Changing a minibinder against a Streptomyces DUF5753 protein

The target is a DUF5753 domain-containing protein from Streptomyces: MFRLAGGARTCGGCLIPGLLQTEEYAKEVFGMPGGTVNVEALLELRLERQDRIVRANGPEFFFVLDEAAIRRIVGSAQIMKNQYEKLLTLNEMENVTIKVAPFTAGLYRQFRSPYVLFQFPEEDEDLVAYLEKPDGQVLLSERSPFTGMDAKDPSDCLDDFWFVEKQVALDLTEEFLMRGLQ

The starting binder is: MFGGLSPKKAEAQLLLILSSDNPVAALAAIFQEAAAESGEDLSSEEALEKQREFFSNEDDEEAQSFLKALENNFSPEEIQKFVDVLKKIVK

Every structure and effect on binding here is a computed estimate, not a measurement.

Which is predicted to bind more tightly, the starting design or one with Ala36Val, Phe74Tyr and Glu78Asp? Neither; they look equivalent. Val36 finds target Pro145, and Asp78 adds a salt bridge to target Arg49, but Tyr74 loses the phenylalanine's packing on that arginine. These shifts may cancel, and the starting design remains the parent.

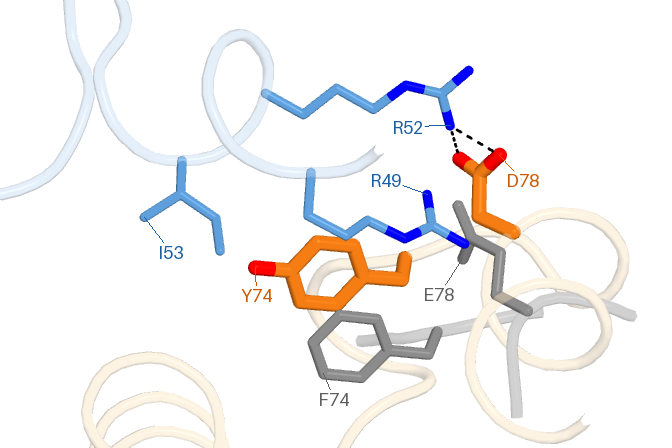
Glu78Asp and Phe74Tyr near target Arg49, Arg52 and Ile53, with old side chains gray, new ones orange and target residues blue. The close-ups each come from a single predicted structure, whose polar contacts are dashed; the text goes by what most predictions agree on, which may be fewer bonds.

Are Lys8Arg, Leu18Gln and Lys88Arg together neutral for predicted binding? No, they are beneficial. In the binder's first helix, Gln18 still packs on target Leu45 and adds hydrogen bonds to the backbone of Leu45 and Glu48, which a leucine side chain cannot make. Arg8 switches its salt bridge from target Glu122 to Glu123, and Arg88 gains one with target Glu44. Any of these could contribute, and all carry forward.

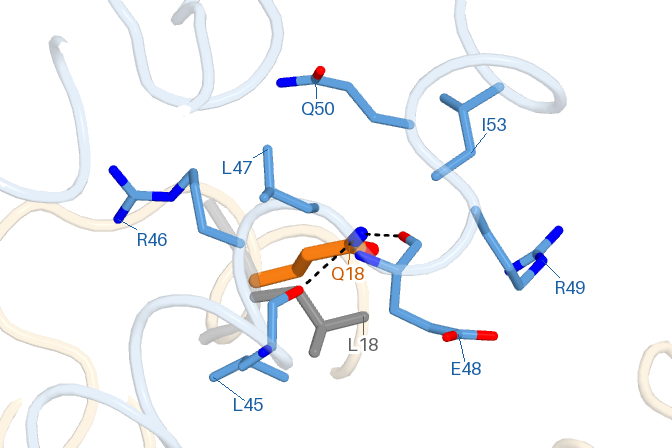
Leu18Gln beside target Leu45, Arg46, Glu48 and Arg49.

What do Glu11Asp, Glu78Tyr and Lys81Arg do to modelled binding? They weaken it. Tyr78, in the binder's fifth helix, packs on target Glu48 and Arg49 but gives up the glutamate's salt bridges to Arg49 and Arg52. That lost charge is the likeliest cause, since Arg81 keeps the pairing with target Glu48 and position 11 hardly touches the target.

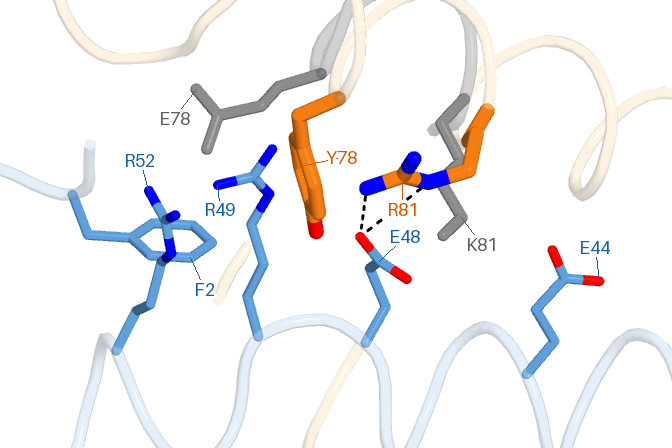
Glu78Tyr and Lys81Arg near target Glu48, Arg49 and Arg52.

Is complex formation predicted to be favoured or disfavoured by Ile17Leu, Asn22Met, Glu33Arg and Phe74Arg? Strongly disfavoured. No reliable pose emerges, so only the parent offers clues. Methionine cannot reproduce Asn22's side-chain hydrogen bonding near target Gly136, and Arg74 would put a positive charge where phenylalanine rests on target Arg49.

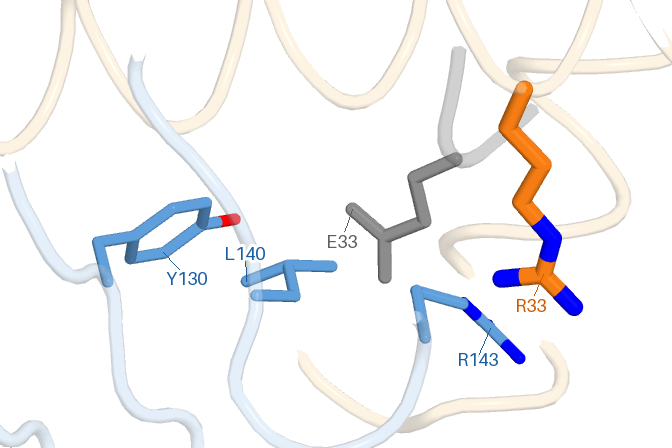
Glu33Arg, laid onto the parent's pose, near target Tyr130, Leu140 and Arg143.

Would Ser20Gln with Pro23Tyr make a stronger or weaker predicted binder? Much weaker, with no trustworthy placement. In the parent, the backbone of loop residue Ser20 hydrogen-bonds to target Arg46, and Pro23 in the second helix nestles against target Leu42 and Leu45. Larger side chains may not fit this turn.

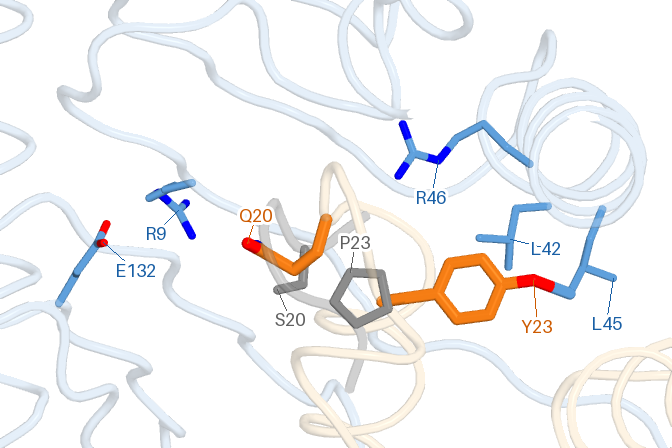
Ser20Gln and Pro23Tyr near target Leu42, Leu45, Arg46 and Glu132.

Compare the parent with a design carrying Leu16Ala, Ser19Asn, Lys81Arg and Val85Ile: which should bind more tightly? The new design. Asn19 keeps the serine's contact with target Leu19 and adds hydrogen bonds to the backbone of Gly18 and Leu19, a plausible source of the gain. The others retain their partners on the target: Ala16 on Tyr130, Arg81 on Glu48, and Ile85 on Glu44 and Leu45. This becomes the parent.

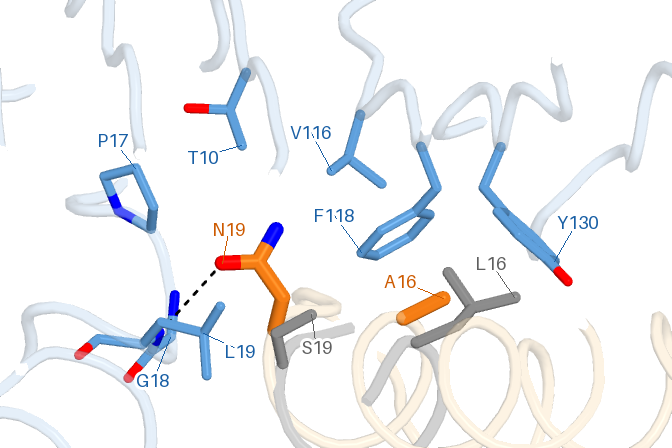
Ser19Asn and Leu16Ala near target Gly18, Leu19 and Tyr130.

Is the pair Ala26Arg and Glu33Arg neutral for computed binding? No, it is detrimental. Arg26 forms a salt bridge with target Glu132 but loses the alanine's packing on Gln137, while Arg33 loses touch with target Leu139. The new charge pair apparently cannot repay the packing lost along the binder's second helix.

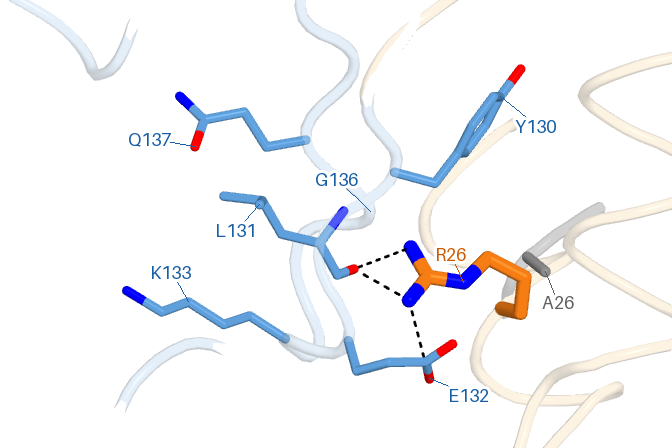
Ala26Arg near target Glu132, Gly136 and Gln137.

What do Arg8Lys, Ala12Leu, Arg81Lys and Arg88Lys do to predicted binding? They weaken it. Lys8 loses the salt bridge to target Glu123, although the other lysines keep theirs. Leu12 adds target Val128 to the alanine's contacts with Phe118 and Phe120. Either the missing bridge or crowding at position 12 could be responsible.

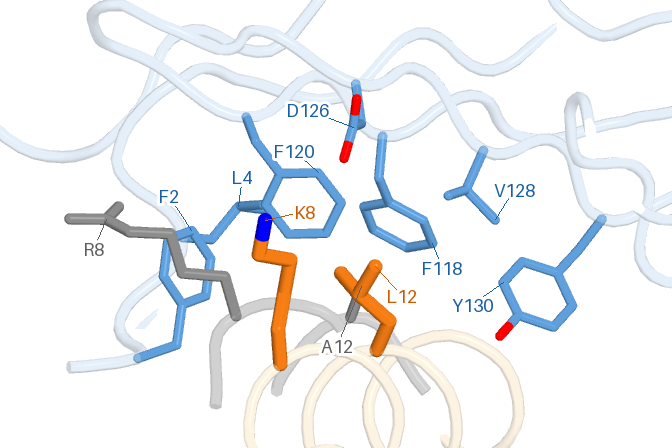
Arg8Lys and Ala12Leu near target Phe118, Phe120 and Val128.

Do Asp21Trp, Glu37Gln and Arg81Leu favour or disfavour the modelled complex? They disfavour it. Trp21 looks attractive, replacing a like-charge encounter with target Glu132 by a hydrogen bond and packing. But Gln37 drops a salt bridge to target Arg143, and Leu81 drops one to target Glu48, which may outweigh any benefit.

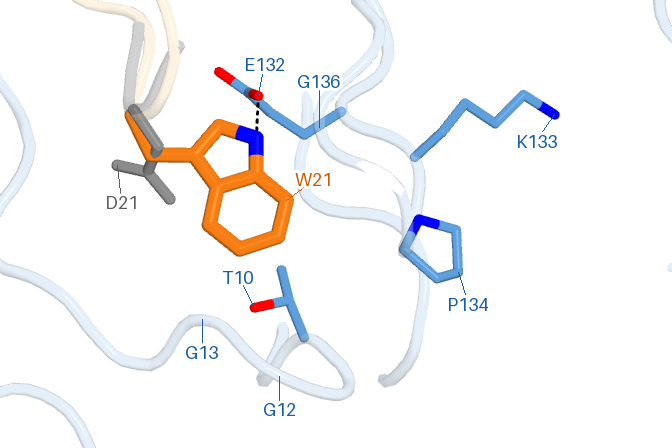
Asp21Trp near target Glu132, Pro134 and Gly136.

With Ile85Val and Arg88Lys, would you expect a stronger or weaker binder? Weaker, in the prediction. Val85 still packs on target Glu44 and Leu45, while Lys88 still pairs with Glu44 and even adds a backbone hydrogen bond to target Asn38. Binder Arg81 now lies near the like charge of target Arg52, but the contacts offer no clear explanation.

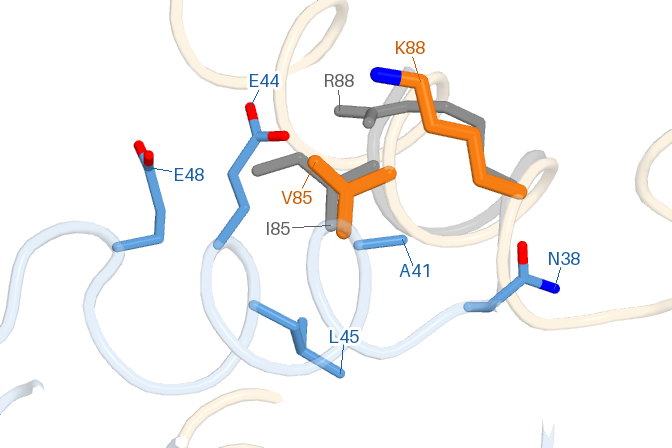
Arg88Lys and Ile85Val near target Ala41, Glu44 and Leu45.

Which is modelled as the tighter binder, the parent or a design with Pro23Phe, Ala26Ser and Asn73Glu? The parent, by far. Phe23 keeps the proline's contacts with target Leu42 and Leu45 but loses Phe30. Ser26 stays on target Gln137, and Glu73 only grazes the target's N-terminus. As with tyrosine earlier, an aromatic ring may be a poor substitute for compact, rigid proline.

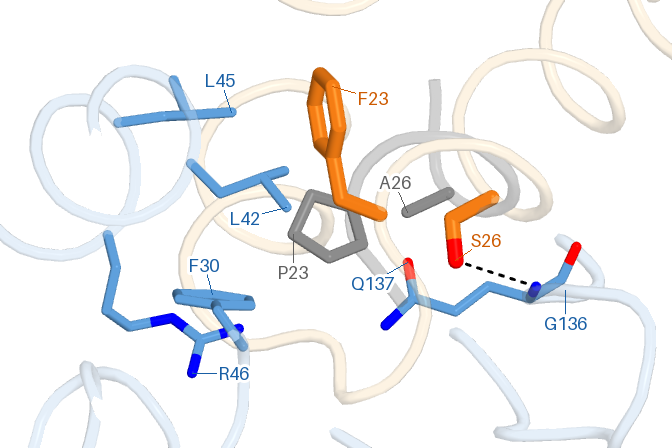
Pro23Phe and Ala26Ser near target Phe30, Leu42, Leu45 and Gln137.

Are Gln18Asp and Asn73Ile neutral as far as predicted binding goes? No, they are detrimental. Asp18 gains a salt bridge to target Arg49 but loses the hydrogen bonds to the backbone of Leu45 and Glu48, and binder Glu78 loses its own bridge to Arg49. Ile73 makes only glancing contact. Glutamine's reach and hydrogen-donating amide seem worth more here than a charge.

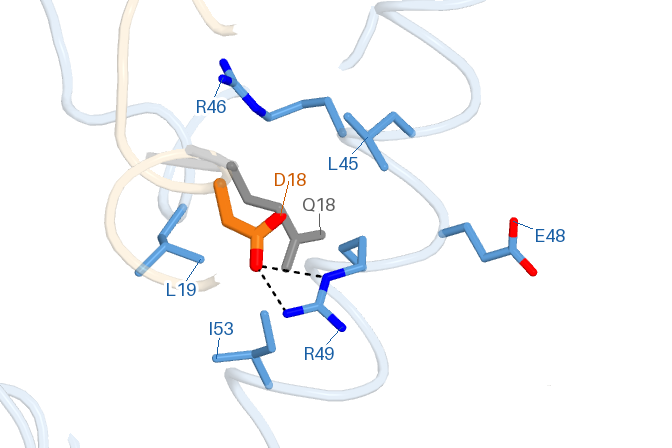
Gln18Asp among target Leu19, Arg46, Arg49 and Ile53.

What do Phe74Tyr and Phe82Tyr do to computed binding? They strengthen it greatly. Both rings keep their packing, while Tyr74 gains a hydrogen bond to target Arg49 and Tyr82 gains one to the backbone of target Glu48. The hydroxyls seem to satisfy polar groups beside an existing snug fit. Tyr74 appeared earlier without a gain, but in different company, so the credit cannot be divided. Both carry forward.

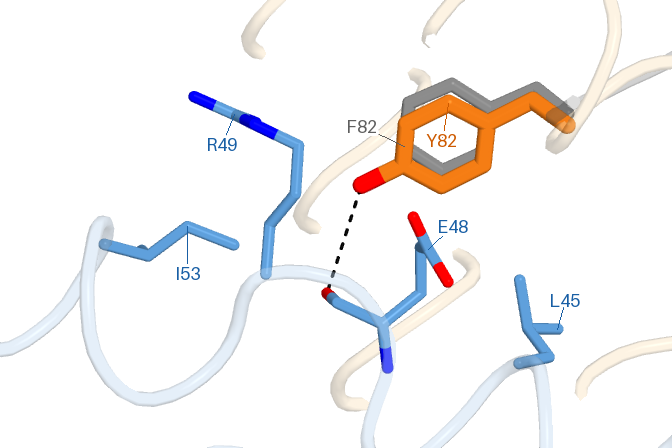
Phe82Tyr against target Leu45, Glu48 and Arg49.

Is the predicted complex favoured or disfavoured by Asn22Thr, Ala28Asn and Asn73Val? Disfavoured. Position 22 only brushes the target around Glu132, before and after, and the other positions make no lasting contact. The interface does not explain the loss; an effect on the binder's own fold is possible.

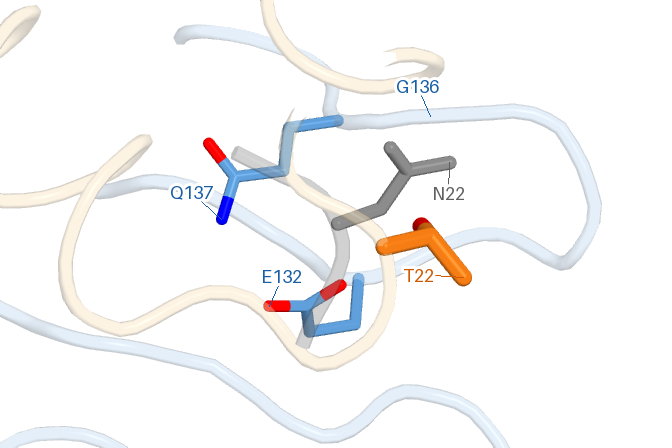
Asn22Thr near target Glu132, Gly136 and Gln137.

Would Leu15Gln and Gln32Lys give a stronger or weaker binder in the model? Far weaker. Leu15 sits against target Phe2, Ile53 and Phe118. Gln15 loses Phe2 and brings a polar amide into this greasy patch, probably the main cost, as position 32 had little contact to lose. Binder Tyr82 also slips off target Leu45.

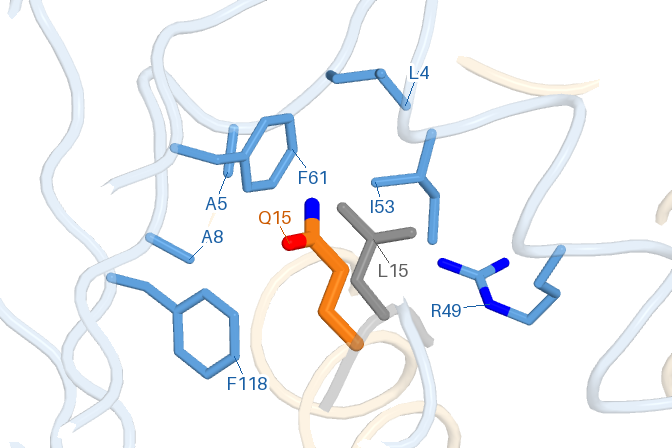
Leu15Gln near target Ile53 and Phe118.

Set the parent against a design with Arg8His, Gln18Val, Ala36Glu and Ile89Tyr: which is expected to bind more tightly? The parent, by a wide margin, as the new design has no dependable pose. Valine cannot make Gln18's side-chain hydrogen bonds, histidine is unlikely to keep Arg8's bridge to target Glu123, and tyrosine may be too large for Ile89's place on target Ala41 and Leu42. Any of these could be to blame.

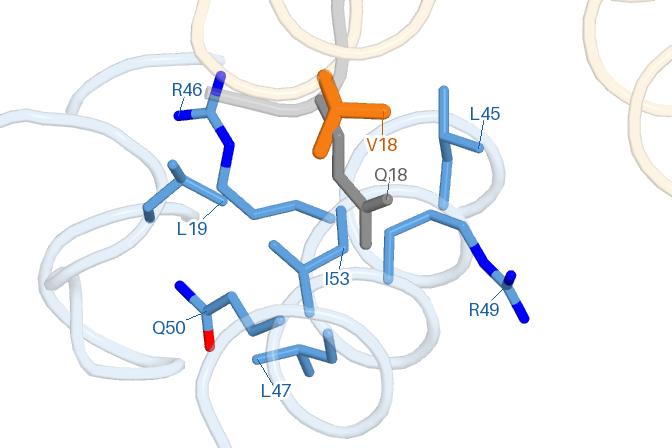
Gln18Val near target Leu45, Arg46 and Arg49.

The best design overall is the one that introduced Phe74Tyr and Phe82Tyr, and it is predicted to bind far better than the start. It also carries Lys8Arg, Leu16Ala, Leu18Gln, Ser19Asn, Lys81Arg, Val85Ile and Lys88Arg.

Its sequence is: MFGGLSPRKAEAQLLAIQNSDNPVAALAAIFQEAAAESGEDLSSEEALEKQREFFSNEDDEEAQSFLKALENNYSPEEIQRYVDILKRIVK

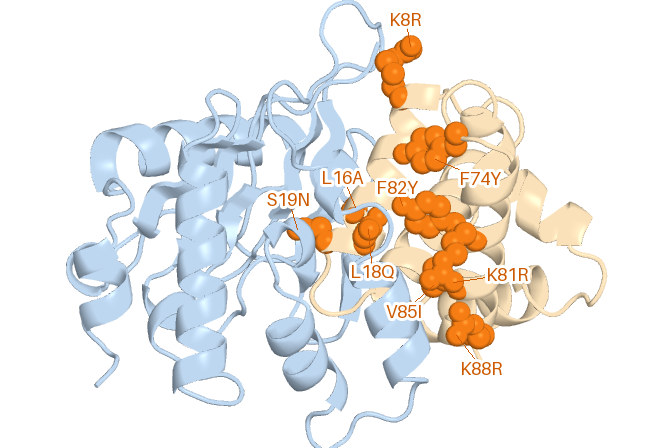
The final complex, with the target pale blue, the binder pale orange and side chains that differ from the start as orange spheres.

The predictions favor a binder that combines nonpolar packing with hydrogen bonds to the target's backbone. Binder Leu15 covers target Phe2, Ile53 and Phe118, with a small Ala12 nearby, while Pro23, Ile85 and Ile89 cover the target helix bearing Leu42 and Leu45. Amides at binder positions 18 and 19 reach backbone groups, and tyrosines at 74 and 82 both pack and hydrogen-bond around target Glu48 and Arg49. Around these, the favored charges are an acid at binder position 78 facing target Arg49 and Arg52, and arginines at 8, 81 and 88 facing target Glu123, Glu48 and Glu44.

Although every change was tested in a group, the predictions suggest avoiding aromatic bulk at binder position 23, polarity at 15, shorter side chains at 18, and loss of charge at 78 or 81. They also caution against giving up established packing or backbone hydrogen bonds for a new salt bridge.